The site on this ESAT-6-like protein from Paenibacillus is a helical surface where acidic and basic side chains lie close together, with a few hydrophobic ones between them. A binder has to pair with these charges while tolerating neighbours of the opposite sign, and make up for the water it strips away. Here the binder is an antibody Fv. Every structure and binding effect described below is computed, and none is measured.

Target: MELMAMNLSVSYESLNTKSSEMTKHKDSFDTLIVQAKNTINGLTEAWQSDAQVQYKQRFDELQPTFEKFSQMLDEYAKFLKTSSEHYKSADEAVKRAAQGF

Starting design: VH: EVQLQESGPSLVKPSQTLSLTCSVTGDSVSSDRWSWIRKFPGNKLEYMGYISLFGFPEYHPSLKSRISITRDTSKNQYYLQLNSVTTEDTATYYCASNGLEVWGAGTTVTVSS VL: DIVLTQSPATLSVTPGDSVSLSCRASQSVLYKLHWYQQKSHESPRLLIKYAITRASGIPSRFSGSGSGTDFTLSINSVETEDFGMYFCQQSKSWPETFGGGTKLEIK

Backbone model:
């Protein structure tokens, strides 16, 4: 219990930090995909090429895959945050019980 | 082809719990994110929450104290519980697939004495 | 929460007219802005996802544009089946939010 509580205290603070980092990674990925779409759309207007049109179509077809990945990062961040909050609440309840309240 | 269908009571008394079921066909409830949306009289839409493919719910902050979203993978269903309802919870309730791409038909729930 | 403001609240047109519906976000949602149509007695129907991408089966007369905070849904040559409510929705930040809607009605 005491070793678990010490590891849990360090772990839930670390989990919260890792959750924030994962959220930042998700935001960076979303931004990168938007920037890539903008670059490709700009090329289509300026460049008349069958190959360019075909590669743009392939990129557009990947949109569901990109969203699934972005969502997975979001799910992981949420898992880490929820776990951190759950362990923090359990640790606080143990401390209150030890105080006789 | 993914299809969703809401079921549950159309009338609930104030202070009671609203319980709705969404039956999913054409996909597994454990393979994706599944959502609950409601539309109030006056055409205001609210994203109530979702359950993730890992089974973790996310709730609208204003509902967090009284909402529960769960699933049953063996029945391929997911559920909404809204505790302590008031007349302000009168709305049409929809279940929806990930990205809100596919919606159920909707079920109108009236909260009244 | 990110507030989405749709304008106009009501748009009265004759079939064959071309129209633009506006959605403005209180802060950037990048491209994570989506458009839905809801006709009387029907569920919402996804029209445009991620600002510019038509959903499967949506006629080419529907198009989306914009990024960041200012978004437009355009309907080229409105048809009689297009009358109804139109909503924008953002998926950038939780809670995900909807606009108040624009009613497209026959003049």
């Amino acid at each position: 219990m005491e070793l678990m509580a010490m590891n849990l205290s360090v772990s839930y603070e670390s989990l919260n930090t890792k959750s924030s980092e994962m959220t930042k990674h998700k935001d960076s990925f979303d931004t990168l995909i938007v920037q890539a779409k903008n670059t490709i759309n700009g090329l289509t207007e300026a460049w008349q090429s069958d190959a360019q049109v075909q590669y743009k179509q392939r990129f557009d077809e990947l949109q569901p895959t990109f969203e699934k990945f972005s969502q997975m990062l979001d799910e992981y961040a949420k898992f880490l945050k929820t776990s951190s909050e759950h362990y923090k609440s359990a640790d606080e309840a143990v401390k209150r019980a030890a105080q006789g309240f | 082809e993914v299809q969703l269908q809401e079921s549950g009571p159309s009338l609930v008394k104030p202070s009671q719990t609203l319980s709705l079921t969404c039956s999913v066909t054409g996909d597994s409830v454990s393979s994706d994110r599944w959502s609950w949306i409601r539309k109030f009289p006056g055409n205001k839409l609210e994203y109530m929450g979702y359950i993730s493919l890992f089974g973790f719910p996310e709730y609208h902050p204003s509902l967090k104290s009284r909402i529960s979203i769960t699933r049953d993978t063996s029945k391929n269903q997911y559920y909404l519980q809204l505790n302590s309802v008031t007349t302000e919870d009168t709305a049409t309730y929809y279940c929806a697939s990930n990205g809100l791409e596919v919606w159920g038909a909707g079920t109108t729930v009236t909260v009244s004495s | 929460d990110i507030v989405l403001t749709q304008s106009p609240a009501t748009l009265s047109v004759t079939p064959g007219d071309s129209v633009s519906l506006s959605c403005r976000a209180s802060q950037s949602v990048l491209y994570k802005l989506h458009w839905y149509q809801q006709k009387s007695h029907e569920s919402p129907r996804l029209l445009i996802k991620y600002a510019i991408t038509r959903a499967s089966g949506i006629p080419s007369r529907f198009s989306g544009s914009g990024s960041g905070t200012d978004f437009t849904l355009s309907i080229n040559s409105v048809e009689t089946e297009d009358f109804g409510m139109y909503f924008c929705q953002q998926s950038k930040s939780w809670p995900e939010t909807f606009g108040g809607g624009t009613k497209l009605e026959i003049k």

Binder residues carry VH or VL and are numbered sequentially along each chain; residues without a chain label are the target's. In the starting model, VH faces the stretch from Lys68 to Phe79, while VL meets Asp30, Val34, Asn38 and Glu67.

## Trial 1: CDR-L1 and CDR-L2

VL Tyr31 to Ser, VL Lys32 to His and VL Tyr50 to Glu together are predicted to bind far worse than the start. Originally, VL Tyr31 rests on Val34 and hydrogen bonds to Asn38, VL Lys32 forms salt bridges with Asp30 and Glu67, and VL Tyr50 hydrogen bonds to Glu67. The variant cannot be placed reliably, but removing a cation and adding an acid beside Glu67 plausibly creates repulsion. The start remains the working design.

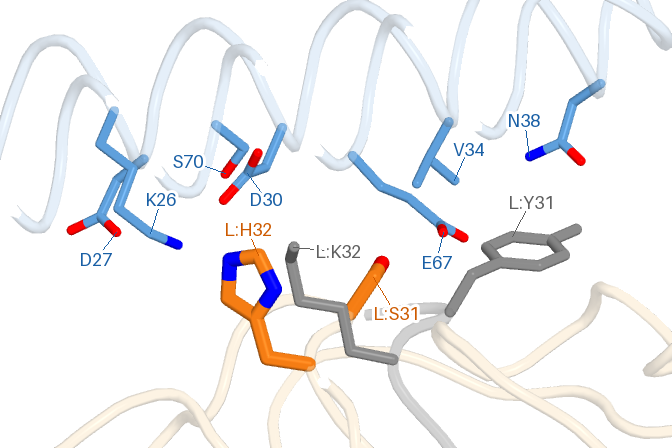
VL Lys32 to His and VL Tyr31 to Ser, with old side chains gray, new ones orange, and target residues including Asp30, Val34, Asn38 and Glu67 blue. Throughout, dashed lines are the polar contacts of just the one model drawn; the text counts only contacts that most of the models share.

## Trial 2: CDR-H1 and CDR-H2

VH Asp32 to Glu, VH Ser52 to Lys and VH Leu53 to Ala come out far behind in the prediction. In the working design, VH Asp32 pairs with Lys68, VH Ser52 hydrogen bonds to Glu75, and VH Leu53 lies against that glutamate. Lysine complements Glu75 in charge but may not fit a serine's space. With no dependable model of the variant, the cause stays open.

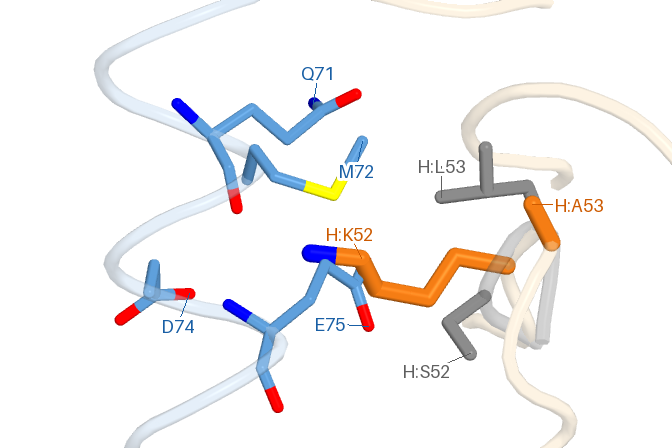
VH Ser52 to Lys and VH Leu53 to Ala, overlaid on the earlier design's pose near Met72 and Glu75.

## Trial 3: VL position 32

VL Lys32 to Leu is predicted to be very harmful. The lysine sits near the like-charged Lys26 but bridges Asp30 and Glu67. Leucine cannot pair with these acids, and the variant's placement is uncertain. The salt bridges seem to be worth much more than any relief from repulsion.

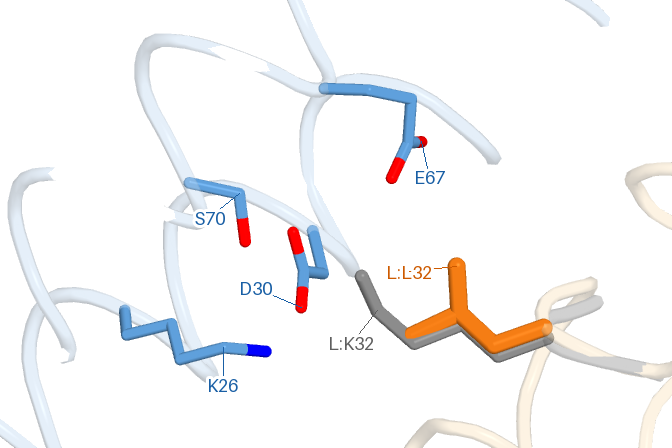
VL Lys32 to Leu beside Lys26, Asp30, Glu67 and Ser70.

## Trial 4: CDR-H2 and CDR-L2

With VH Leu53 to Phe and VL Ile52 to Asp, the Fv is predicted to bind better. The phenylalanine keeps the contact with Glu75 and reaches Met72. Where isoleucine only grazed Lys37, aspartate forms a salt bridge, despite nearby Asp60. VL Thr53 also gains a hydrogen bond to Gln63, while VH Arg33 loses its salt bridge to Asp74 and VL Tyr50 its hydrogen bond to Glu67. Either substitution could drive the gain, and both enter the working design.

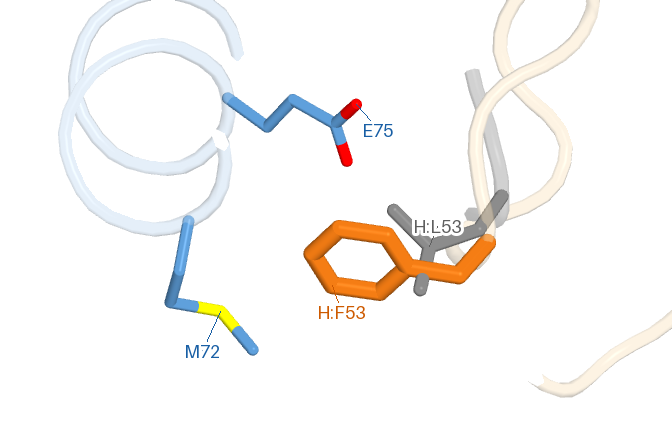
VH Leu53 to Phe with Met72 and Glu75.

## Trial 5: An arginine and two tyrosines

VH Arg33 to Pro, VL Tyr31 to Phe and VL Tyr50 to Phe fall far behind in the prediction. No trustworthy complex emerges. Proline cannot reproduce the arginine's salt bridge to Glu75 and may distort CDR-H1, while VL Phe31 lacks a hydroxyl to offer Asn38. VL Phe50 retains the ring that lay against Gln63 and Glu67, but its effect cannot be separated.

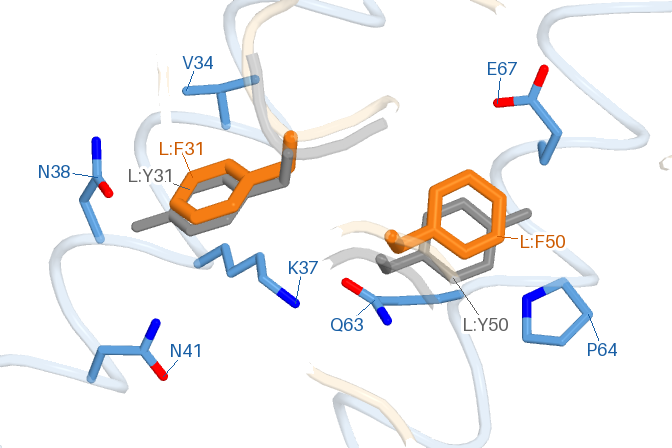
VL Tyr31 to Phe and VL Tyr50 to Phe near Val34, Asn38, Gln63 and Glu67.

## Trial 6: CDR-H2 and CDR-H3

Combining VH Glu58 to Tyr with VH Asn98 to Ser is predicted to be strongly harmful. The glutamate pairs with Lys78 and the asparagine hydrogen bonds to Gln71. Tyrosine is uncharged and serine is shorter, so both links may suffer, although the new model is too uncertain to show it.

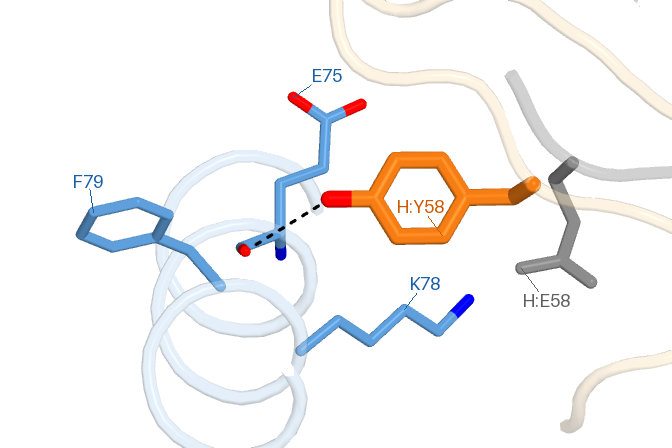
VH Glu58 to Tyr near Glu75, Lys78 and Phe79.

## Trial 7: VL position 91

VL Ser91 to Gly, in CDR-L3, comes out ahead in the prediction and joins the working design. Serine has no stable contact with the target, and glycine only brushes Glu67. The contacts do not explain the gain; extra room or backbone freedom might.

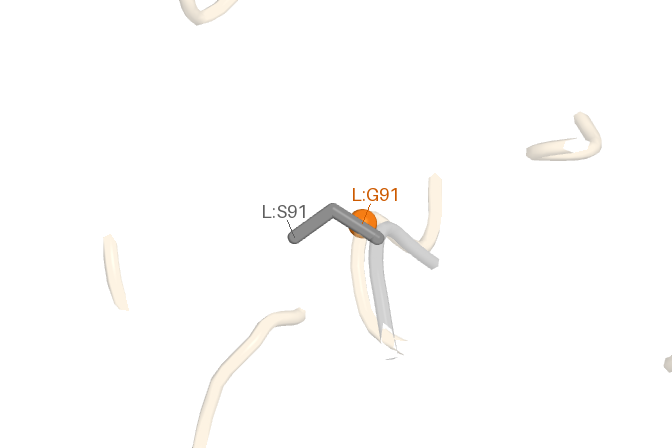
VL Ser91 to Gly, with no target residue close enough to draw.

## Trial 8: CDR-H2, CDR-H3 and CDR-L3

VH Phe54 to Gln, VH Asn98 to Gly and the reversal VL Gly91 to Ser are predicted to bind worse. Glutamine merely skims Glu75, where the ring rested, and VH Gly98 loses the hydrogen bond to Gln71. VL Tyr50 also loses contacts with Lys37 and Pro64. Any of the substitutions may contribute, and none is kept.

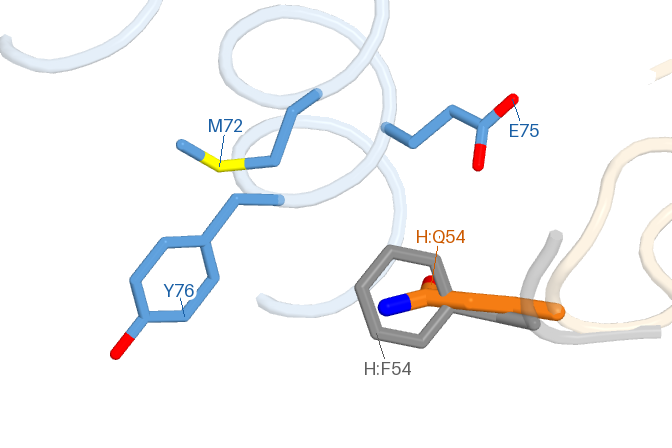
VH Phe54 to Gln beside Met72, Glu75 and Tyr76.

## Trial 9: VH positions 58 and 98

Shortening VH Glu58 to Asp and VH Asn98 to Ser is predicted to be harmful. Aspartate still pairs with Lys78, but serine gives up the hydrogen bond to Gln71, and VH Phe53 slips off that residue too. This points toward the serine without isolating it.

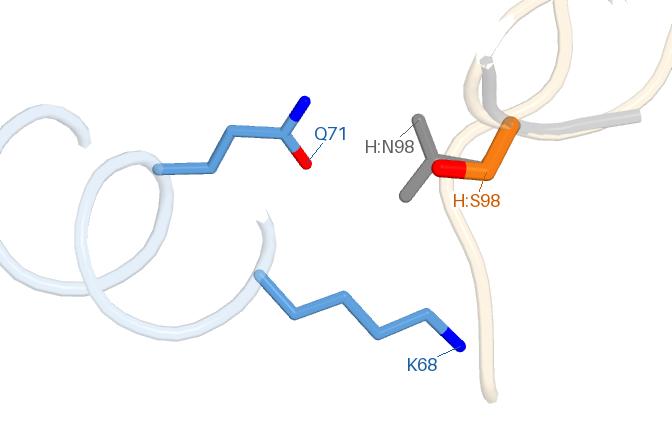
VH Asn98 to Ser with Lys68 and Gln71.

## Trial 10: CDR-H2, CDR-L1 and CDR-L2

The prediction puts VH Phe53 to Gln, VL Lys32 to Arg and VL Asp52 to Pro far behind the working design. Glutamine loses the ring's contacts with Gln71 and Glu75, and proline removes the salt bridge to Lys37. Arginine still pairs with Asp30 and Glu67 and hydrogen bonds to Ser70, but VL Tyr31 and VL Tyr50 lose contacts, suggesting a poorer fit across VL.

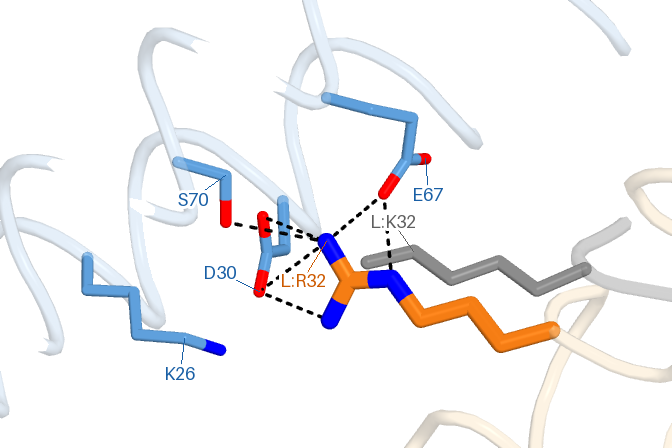
VL Lys32 to Arg among Lys26, Asp30, Glu67 and Ser70.

## Trial 11: VH position 98

VH Asn98 to Thr is predicted to bind worse. Both side chains hydrogen bond to Gln71, so the contacts leave this unexplained. Since serine and glycine also appear only in losing variants, the amide's reach or shape may matter.

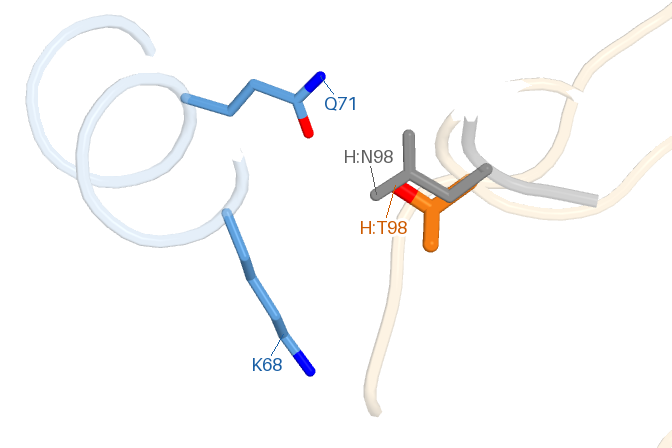
VH Asn98 to Thr beside Lys68 and Gln71.

## Trial 12: VH position 57

VH Pro57 to Ile is predicted to be helpful and is carried forward. Neither residue steadily touches the target. However, VH Phe56 now lies against Glu75 and Lys78, while VH Ser52 and VH Phe53 lose some packing and VH Glu58 nears the like-charged Asp74. Removing proline's constraint may let CDR-H2 settle differently.

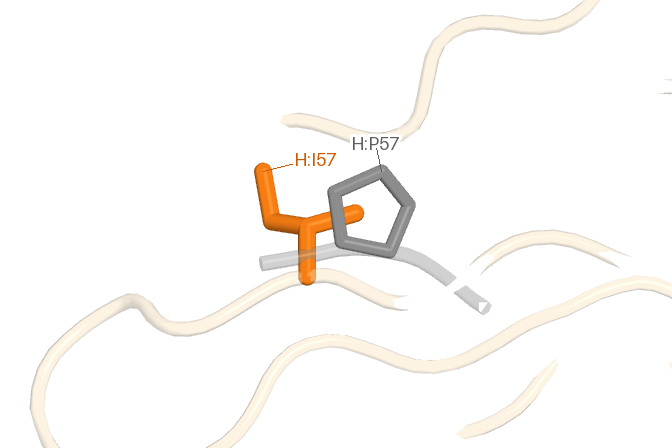
VH Pro57 to Ile, with no target residue within drawing range.

## Trial 13: VL position 32

On its own, VL Lys32 to Arg is predicted to bind far worse. Arginine reproduces lysine's contacts with Asp30, Glu67 and Ser70, yet VL Tyr50 leaves Pro64 and VL Asp52 loses a hydrogen bond to Asn41. The bulkier guanidinium group may displace CDR-L2, though these shifts hardly account for so large a drop. Lysine stays.

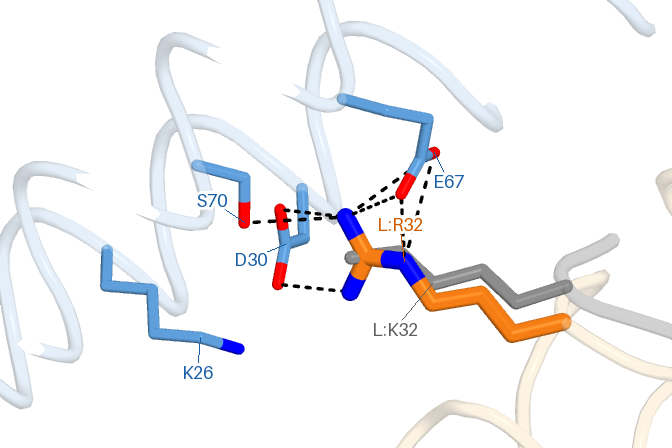
VL Lys32 to Arg with Lys26, Asp30, Glu67 and Ser70.

## Trial 14: Three aromatic positions

VH Phe53 to Trp, VH Phe54 to Ser and VL Tyr50 to Phe come out ahead in the prediction, and all enter the working design. Tryptophan lightly touches Met72 and Glu75, where phenylalanine by now has no stable contact. Serine grazes Glu75 as its predecessor does. VL Phe50 keeps the backbone hydrogen bond with Lys37 and lies against Gln63, Pro64 and Glu67, so the hydroxyl appears dispensable. The source of the gain is unclear.

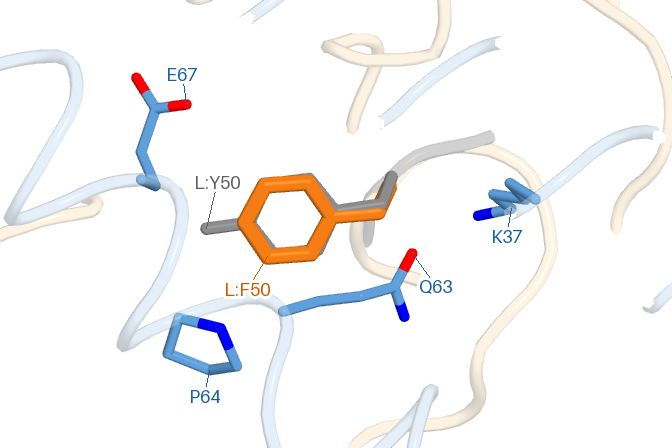
VL Tyr50 to Phe with Lys37, Gln63, Pro64 and Glu67.

## Trial 15: VL position 50

VL Phe50 to His is predicted to be harmful. Histidine keeps the contacts with Lys37 and Gln63 but loses those with Pro64 and Glu67. Its smaller, more polar ring probably covers this patch less well.

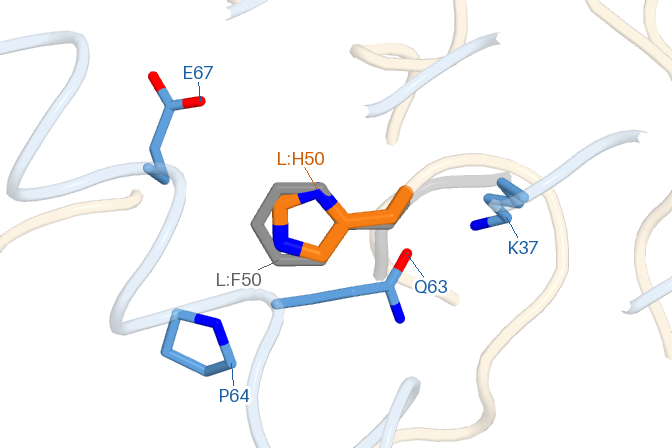
VL Phe50 to His near Lys37, Gln63, Pro64 and Glu67.

## The resulting design

The best design is that of trial 14, predicted to bind far better than the start. It carries VH Trp53, VH Ser54, VH Ile57, VL Phe50, VL Asp52 and VL Gly91.

Final design: VH: EVQLQESGPSLVKPSQTLSLTCSVTGDSVSSDRWSWIRKFPGNKLEYMGYISWSGFIEYHPSLKSRISITRDTSKNQYYLQLNSVTTEDTATYYCASNGLEVWGAGTTVTVSS VL: DIVLTQSPATLSVTPGDSVSLSCRASQSVLYKLHWYQQKSHESPRLLIKFADTRASGIPSRFSGSGSGTDFTLSINSVETEDFGMYFCQQGKSWPETFGGGTKLEIK

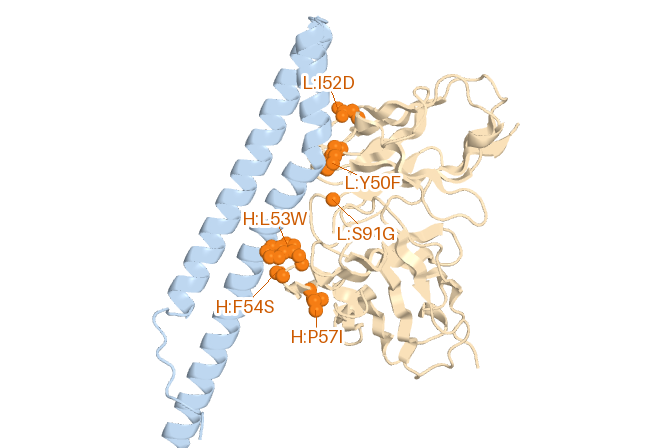
The final complex, with the target pale blue, the binder pale orange and side chains that differ from the start as orange spheres.

## What this target wants

The predictions favor complementary charges of the right shape. The clearest case is VL Lys32 between Asp30 and Glu67. In the final model, VH Asp32 also pairs with Lys68, VH Arg33 with Glu75, VH Glu58 with Lys78 and VL Asp52 with Lys37, though none of these is tested alone. Among the neutral polar residues, VH Asn98 is favored at Gln71, and VH Ser52 hydrogen bonds to Glu75.

The favored designs also lay six-membered rings along the helices: VL Tyr31 over Val34 and Asn38, VL Phe50 over Gln63, Pro64 and Glu67, and VH Phe56 over Glu75 and Lys78. VL Gly91 and VH Ile57 are predicted to help with little or no direct contact, perhaps through loop shape. The predictions argue against leucine or arginine at VL position 32, histidine at VL position 50 and threonine at VH position 98, even where the replacement preserves a charge or a hydrogen bond.